Biochemist: The target is the FimD/PapC N-terminal domain-containing protein from Serratia fonticola.

Target sequence: MPGTYLVGIYLNDSLVDTRDVSFVGVNGKLQPQLTASYLGNIGVKLAAFPPLQQLPVEQPVTDLGRYIPQAGSQFDFTQQRLNLSIPQAALSNEGASAG

Starting minibinder: GLSAEELRELWRALRRILQESLEEAESVDDYGERVRERFQELRASLASPGLRRAVRQNLRFFETFVDDPEQRAQFARALERARRRQRRRRRRRR

Co-folded model of the target and the binder:
């Protein structure tokens, strides 16, 4: 059931963005259509995951856990909330801890 | 185009309607009717064509999910959890 919908995006329970996100149905589950570039913008270490880094710029990342071990996504429709679970080791520290 | 702040405020309003309707609804069909009515009331109160369009798009999405057999089961589960919380609150008042 494809469509573009206004959602709150949560990274590990912190609201990081509010935007339209496209969803497609894959095997009865909604898959958000987020690109590797977008994931890098919210803090994912793309350089640590070459297959993710090598995806075409406009190609959606299907099944986060395939590229980032133990990562996943879940859409909670009753809260209009897209939950991204990404291990801390996969997140960039460049802006946060260097100071 | 819509500003990030306008989108965030609209998202908060839509989410509040979804949550309040979930707490009040007696069934998945009742939930769907409550959400549709409140989304339409919100849409009518907005001056911006872009905000009105966004509400309409989100209502269409919601209605498609409420009619999908797999998603209806998820909504029914959410309703049952909400009703259990409400019954516990009412028993504590006794």
């Amino acid at each position: 059931m494809p469509g573009t919908y206004l959602v709150g995006i949560y990274l590990n329970d912190s609201l990081v963005d509010t935007r339209d996100v496209s969803f497609v149905g894959v095997n009865g589950k909604l898959q958000p259509q987020l690109t590797a570039s977008y994931l890098g913008n919210i803090g994912v270490k793309l350089a640590a995951f070459p297959p993710l880094q090598q995806l075409p710029v406009e190609q959606p990342v299907t099944d986060l856990g395939r590229y980032i071990p133990q990562a996943g996504s879940q859409f909670d429709f009753t809260q209009q909330r897209l939950n991204l679970s990404i291990p801390q080791a996969a997140l960039s520290n460049e802006g946060a801890s260097a100071g | 185009g819509l500003s990030a702040e306008e989108l965030r405020e609209l998202w908060r309003a839509l989410r509040r309607i979804l949550q309040e309707s979930l707490e009040e609804a007696e069934s998945v069909d009742d939930y769907g009717e409550r959400v549709r009515e409140r989304f339409q009331e919100l849409r009518a109160s907005l001056a911006s064509p872009g905000l009105r369009r966004a509400v309409r798009q989100n209502l269409r999405f919601f209605e498609t999910f409420v009619d999908d057999p797999e998603q209806r089961a998820q909504f029914a589960r959410a309703l049952e959890r909400a009703r259990r919380r409400q019954r516990r609150r009412r028993r504590r008042r006794r």

All structures and binding effects here are computed, not measured.

Binder Q57, on helix 3, only grazes target Y5. Is it true that Q57R would leave binding unaffected?

Structural biologist: No, predicted binding rises. Arginine forms a salt bridge with target D20, hydrogen-bonds to the backbone of target T4 and rests against target Y5. The charge pairing probably helps, and this becomes the best design so far.

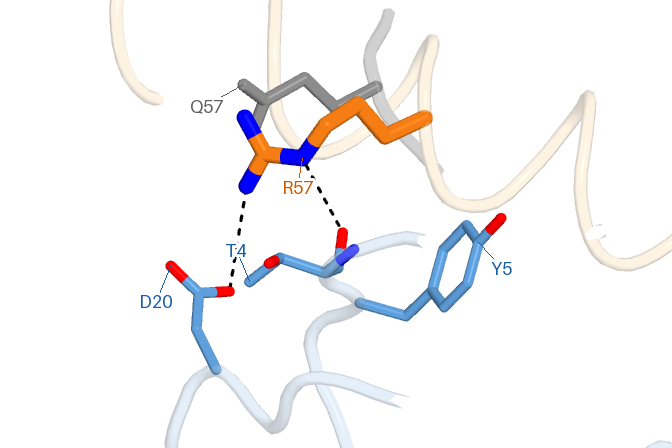
Q57R beside target T4, Y5 and D20, with the old side chain gray, the new one orange and target residues blue. Only one of the repeated predictions is pictured each time, with dashes for its possible hydrogen bonds; some don't hold up in repeat predictions, and the text doesn't count them.

Biochemist: Binder L7 touches target L6, and binder T64 touches target M1. Explain what L7K and T64R together do.

Structural biologist: They leave predicted binding about the same and are not kept. Both contacts persist, perhaps because lysine and arginine have long hydrocarbon stems that can still pack.

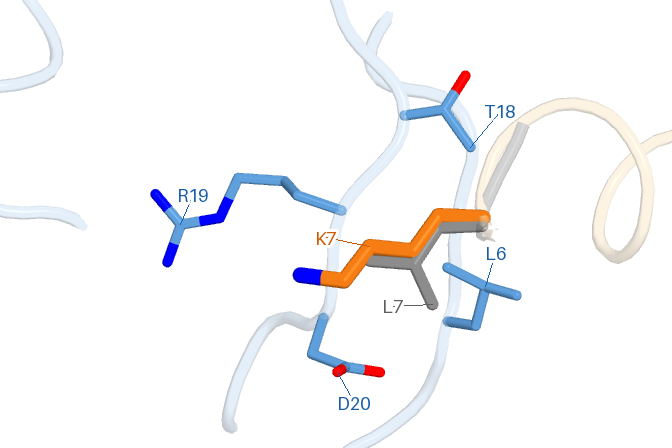
L7K near target L6, T18, R19 and D20.

Biochemist: Would R57Y, replacing the partner of target D20, make the binder better?

Structural biologist: Probably not; it looks far worse. Tyrosine only brushes target T4 and Y5, losing the salt bridge and hydrogen bond. A neutral ring apparently cannot replace them, so arginine stays.

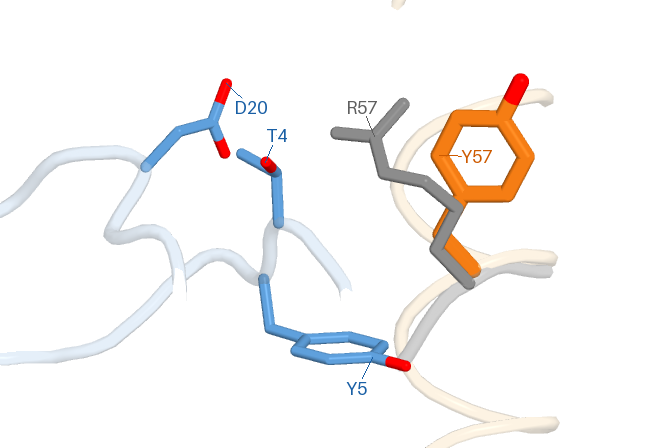
R57Y with target T4, Y5 and D20.

Biochemist: Binder W11 lies against target L6, V7, G8, Y10, L15 and T18 and hydrogen-bonds to the backbone of target Q80. Binder F61 meets target Y5, L30, F75 and F77, and binder F65 meets target F77. Is it true that W11F, F61V and F65V, plus R57H at the salt bridge, would leave binding unaffected?

Structural biologist: No, predicted binding drops sharply, and the candidate is discarded. It has no reliable modelled placement on the target. Shrinking three aromatics and losing most of a charge may remove too much, but no single mutation can be blamed.

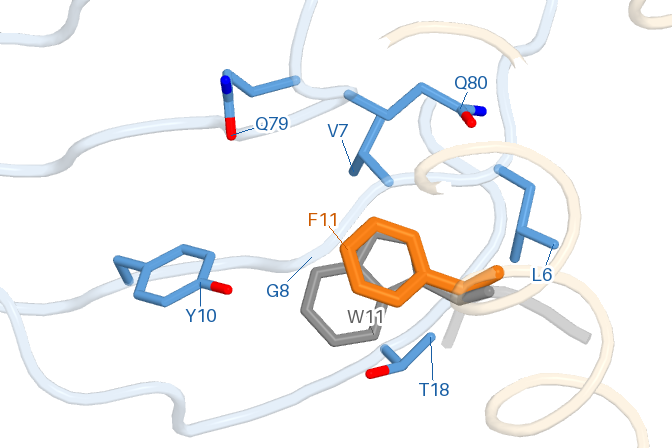
W11F among target L6, V7, G8, Y10, T18 and Q80.

Biochemist: Binder E5 and E37 make no lasting target contact. What do E5A and E37T do?

Structural biologist: They impair predicted binding, so both glutamates stay. Neither new residue engages the target. Binder F61 loses target F77, but the contacts don't explain why.

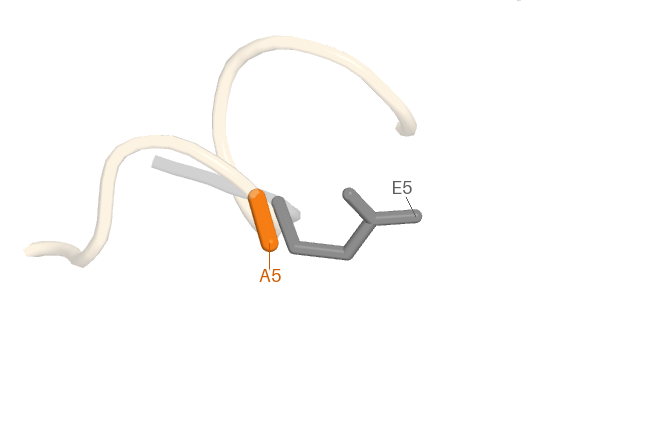
E5A, with no target residue near enough to draw.

Biochemist: Binder R15 rests on target Q79, and binder L18 on target T78 and Q80. Would R15V with L18D be an improvement?

Structural biologist: Probably not; it looks far worse and is dropped. No trustworthy bound arrangement emerges. Burying aspartate's charge where leucine packed could be costly, though the shorter valine may also contribute.

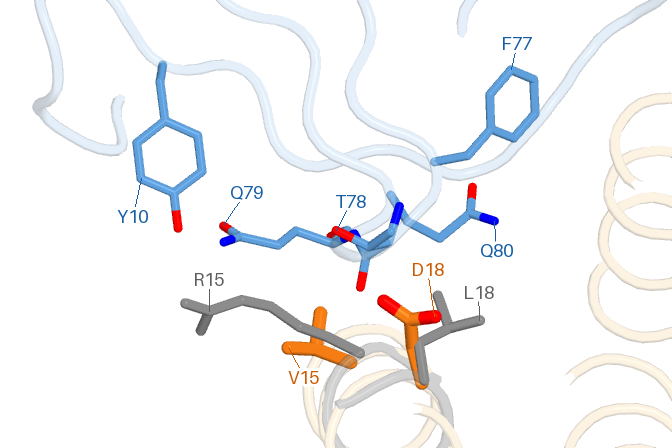
L18D and R15V overlaid on the earlier design's pose, near target Y10, F77, T78, Q79 and Q80.

Biochemist: Binder R8 touches target T18, part of the patch under binder W11. Would R8S with W11E leave binding unaffected?

Structural biologist: No, binding is expected to drop, and neither is kept. Serine hardly reaches target T18. Glutamate retains target L6, V7, G8 and T18 but loses Y10, L15 and the Q80 hydrogen bond. A smaller, charged side chain probably suits this largely nonpolar patch poorly.

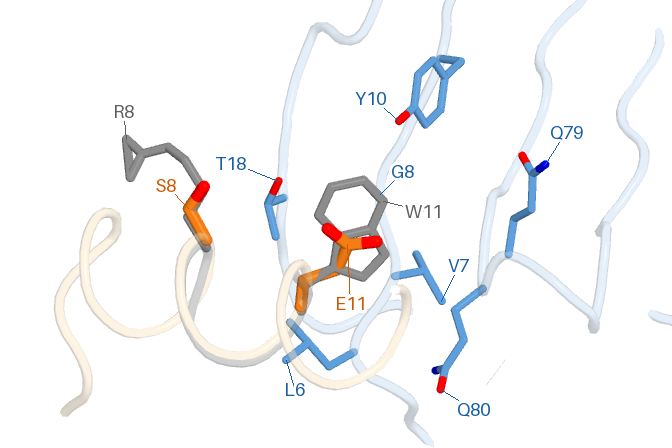
W11E and R8S by target L6, V7, G8, Y10, T18 and Q80.

Biochemist: Explain what R57G does, removing the side chain that pairs with target D20.

Structural biologist: It greatly impairs modelled binding and is rejected. Only a faint contact with target Y5 remains. As with tyrosine, the lost salt bridge is a likely cause, and glycine may also loosen the helix.

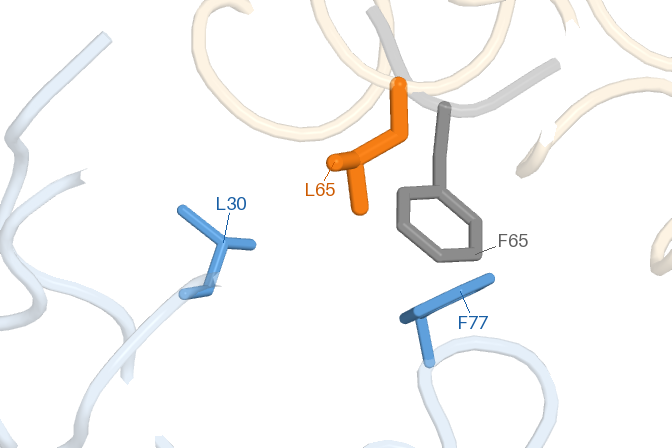
F65L near target L30 and F77.

Correction of order aside, the following applies.

Biochemist: Taking the candidate that directly precedes R57G: binder F65 contacts target F77. Would F65L make the binder better?

Structural biologist: Probably not; it looks unchanged and is not adopted. Leucine still meets target F77, suggesting that an aromatic ring is optional here.

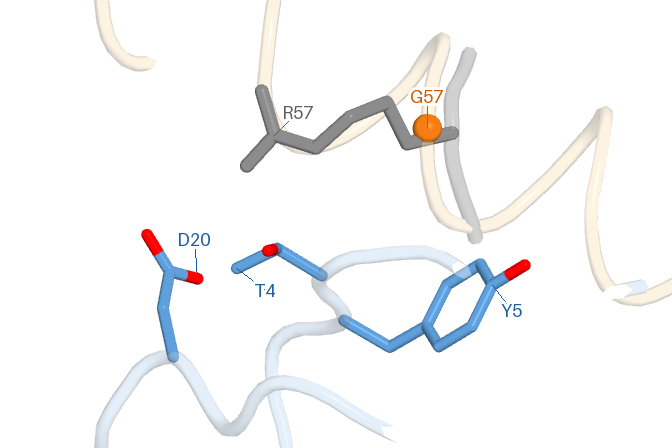
R57G with target T4, Y5 and D20.

Biochemist: L7R, W11F and R57Q alter the contacts with target L6, the tryptophan's patch and target D20, while R36K changes a residue with no regular contact. Is it true that together they would leave binding unaffected?

Structural biologist: No, predicted binding falls, so none is kept. Binder R7 still touches target L6, but phenylalanine misses target Y10, L15 and the Q80 hydrogen bond, and glutamine gives up the salt bridge. Either loss could matter.

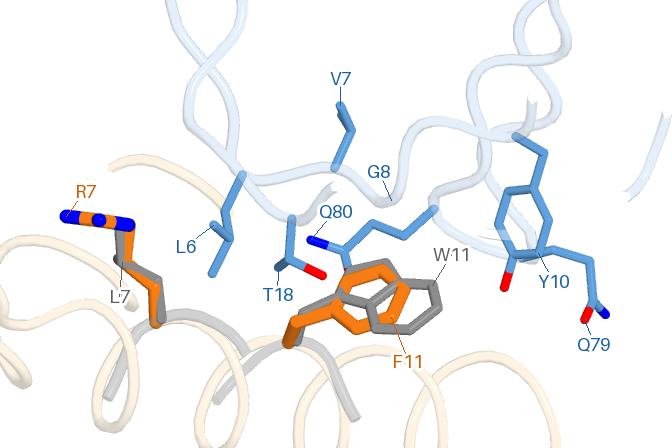
W11F and L7R near target L6, V7, G8, Y10, T18 and Q80.

Biochemist: Binder L14 skims target L6, and binder Q71 has no stable contact. Explain what L14Q and Q71G do.

Structural biologist: They enhance predicted binding, giving a new best design so far. Binder Q14 lightly touches target L6 and Q80, while G71 stays unengaged. Binder W11 now packs against target Q80 and binder R15's backbone hydrogen-bonds to it, although binder N58 loses its own bond there. Helix 1 may sit better, but neither mutation can be credited alone.

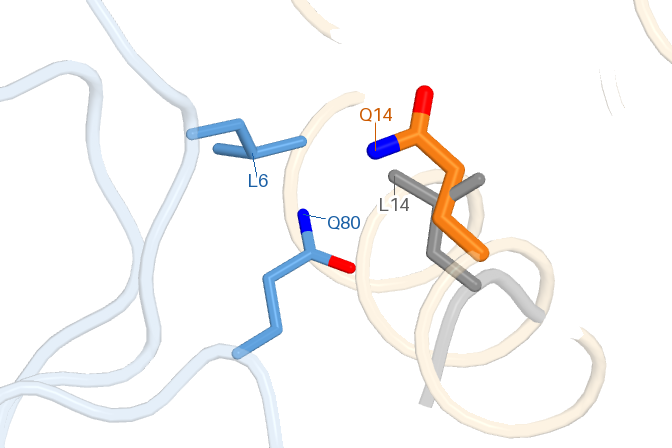
L14Q beside target L6 and Q80.

Biochemist: Binder F65 now meets target L30 and F77, binder E70 grazes target G28 and K29, and binder A73 and L79 lack steady contacts. Would F65V, E70A, A73E and L79I help?

Structural biologist: Probably not; the candidate looks unchanged and is set aside. Valine keeps target F77 but loses L30, and alanine grazes target G28. Again, a smaller hydrophobic residue seems adequate at binder position 65.

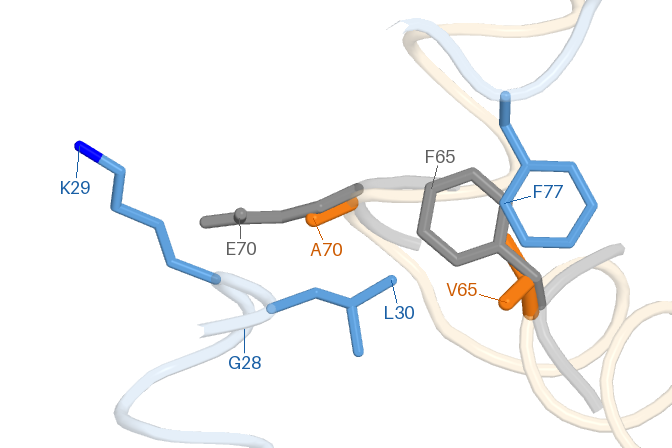
F65V and E70A with target G28, K29, L30 and F77.

Biochemist: Binder L10 touches target L6. Binder L22 rests on target T78, which binder Y31 brushes, and binder R60 has no lasting contact. Would L10T, L22F, Y31W and R60L leave binding unaffected?

Structural biologist: No, computed binding drops, and they are discarded. Threonine still reaches target L6, but neither enlarged aromatic holds target T78, and the newly gained contacts with target Q80 disappear. The extra bulk may shift helix 1.

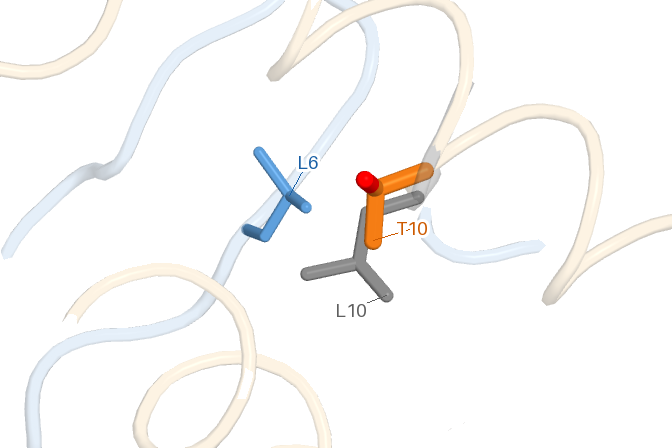
L10T next to target L6.

Biochemist: Binder L10 sits on target L6, and binder L18 on target T78 and Q80. What do L10I and L18I do?

Structural biologist: They severely impair predicted binding, so the leucines stay. Both isoleucines keep those partners, while binder W11 and R15 lose their recently gained contacts with target Q80 and binder Q14 gains a hydrogen bond to it. Branching near the backbone may disturb helix packing, but the contacts hardly explain so large a drop.

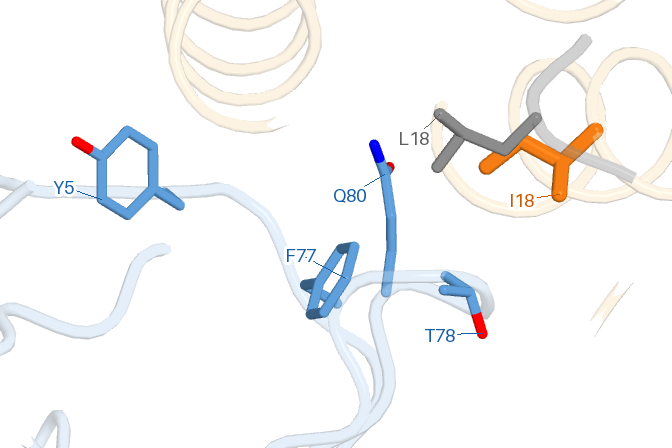
L18I among target Y5, F77, T78 and Q80.

Biochemist: Binder F62 just reaches target Y5, binder F75 lies on target F77 and T78, and binder E5 and D68 have no steady partners. Would E5R, F62M, D68T and F75A make the binder better?

Structural biologist: Probably, yes, and all four are carried forward. Methionine packs against target Y5 and F77, alanine keeps target F77, and binder Y31 now meets target F77 and T78. Binder R5 and T68 remain unengaged. Removing two rigid rings may let the helices settle around target F77, though the charge changes could also contribute.

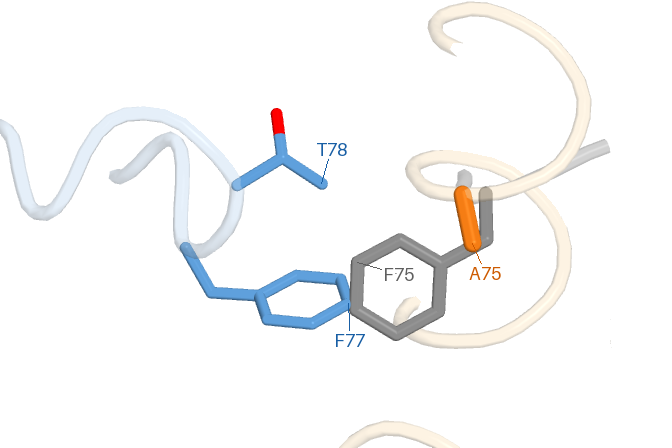
F75A beside target F77 and T78.

Biochemist: Binder R57 now touches target T4 and pairs with target D20. Is it true that R57K would leave binding unaffected?

Structural biologist: Yes, predicted binding is essentially unaffected, and arginine stays. Lysine loses target T4 but preserves the salt bridge, suggesting that the positive charge matters most.

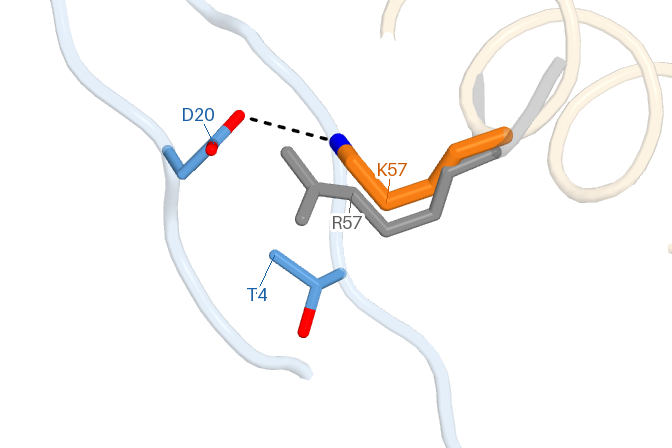
R57K with target T4 and D20.

Biochemist: Which design is best overall?

Structural biologist: The one carrying E5R, L14Q, Q57R, F62M, D68T, Q71G and F75A. It is predicted to bind far better than the start, with a confidently modelled interface.

Final sequence: GLSARELRELWRAQRRILQESLEEAESVDDYGERVRERFQELRASLASPGLRRAVRRNLRFMETFVDTPEGRAQAARALERARRRQRRRRRRRR

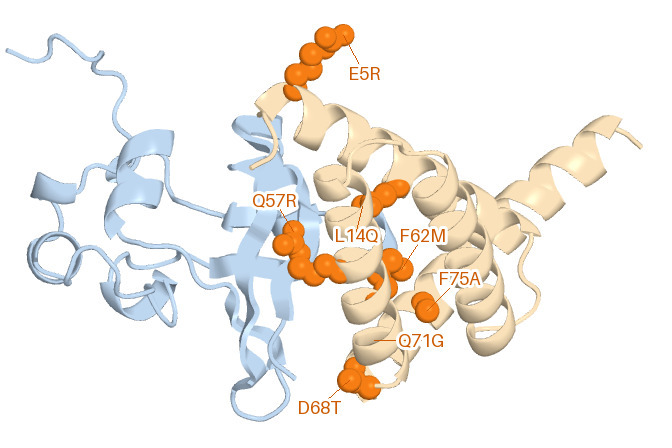
The final complex, with the target pale blue, the binder pale orange and side chains that differ from the start as orange spheres.

Biochemist: What does this target want from a binder?

Structural biologist: The predictions most clearly favor arginine or lysine at binder position 57, opposite target D20. From combined mutations, they also favor tryptophan at 11, covering the target's strands and bonding to its Q80 backbone, leucines at 10 and 18, and arginine at 15.

Around target Y5 and F77 they favor hydrophobic packing from binder Y31, F61, M62 and A75, while position 65 tolerates leucine or valine. They argue against neutral residues at 57 and, less directly, against acids at 11 or 18, isoleucines at both 10 and 18, and added bulk at 22 and 31.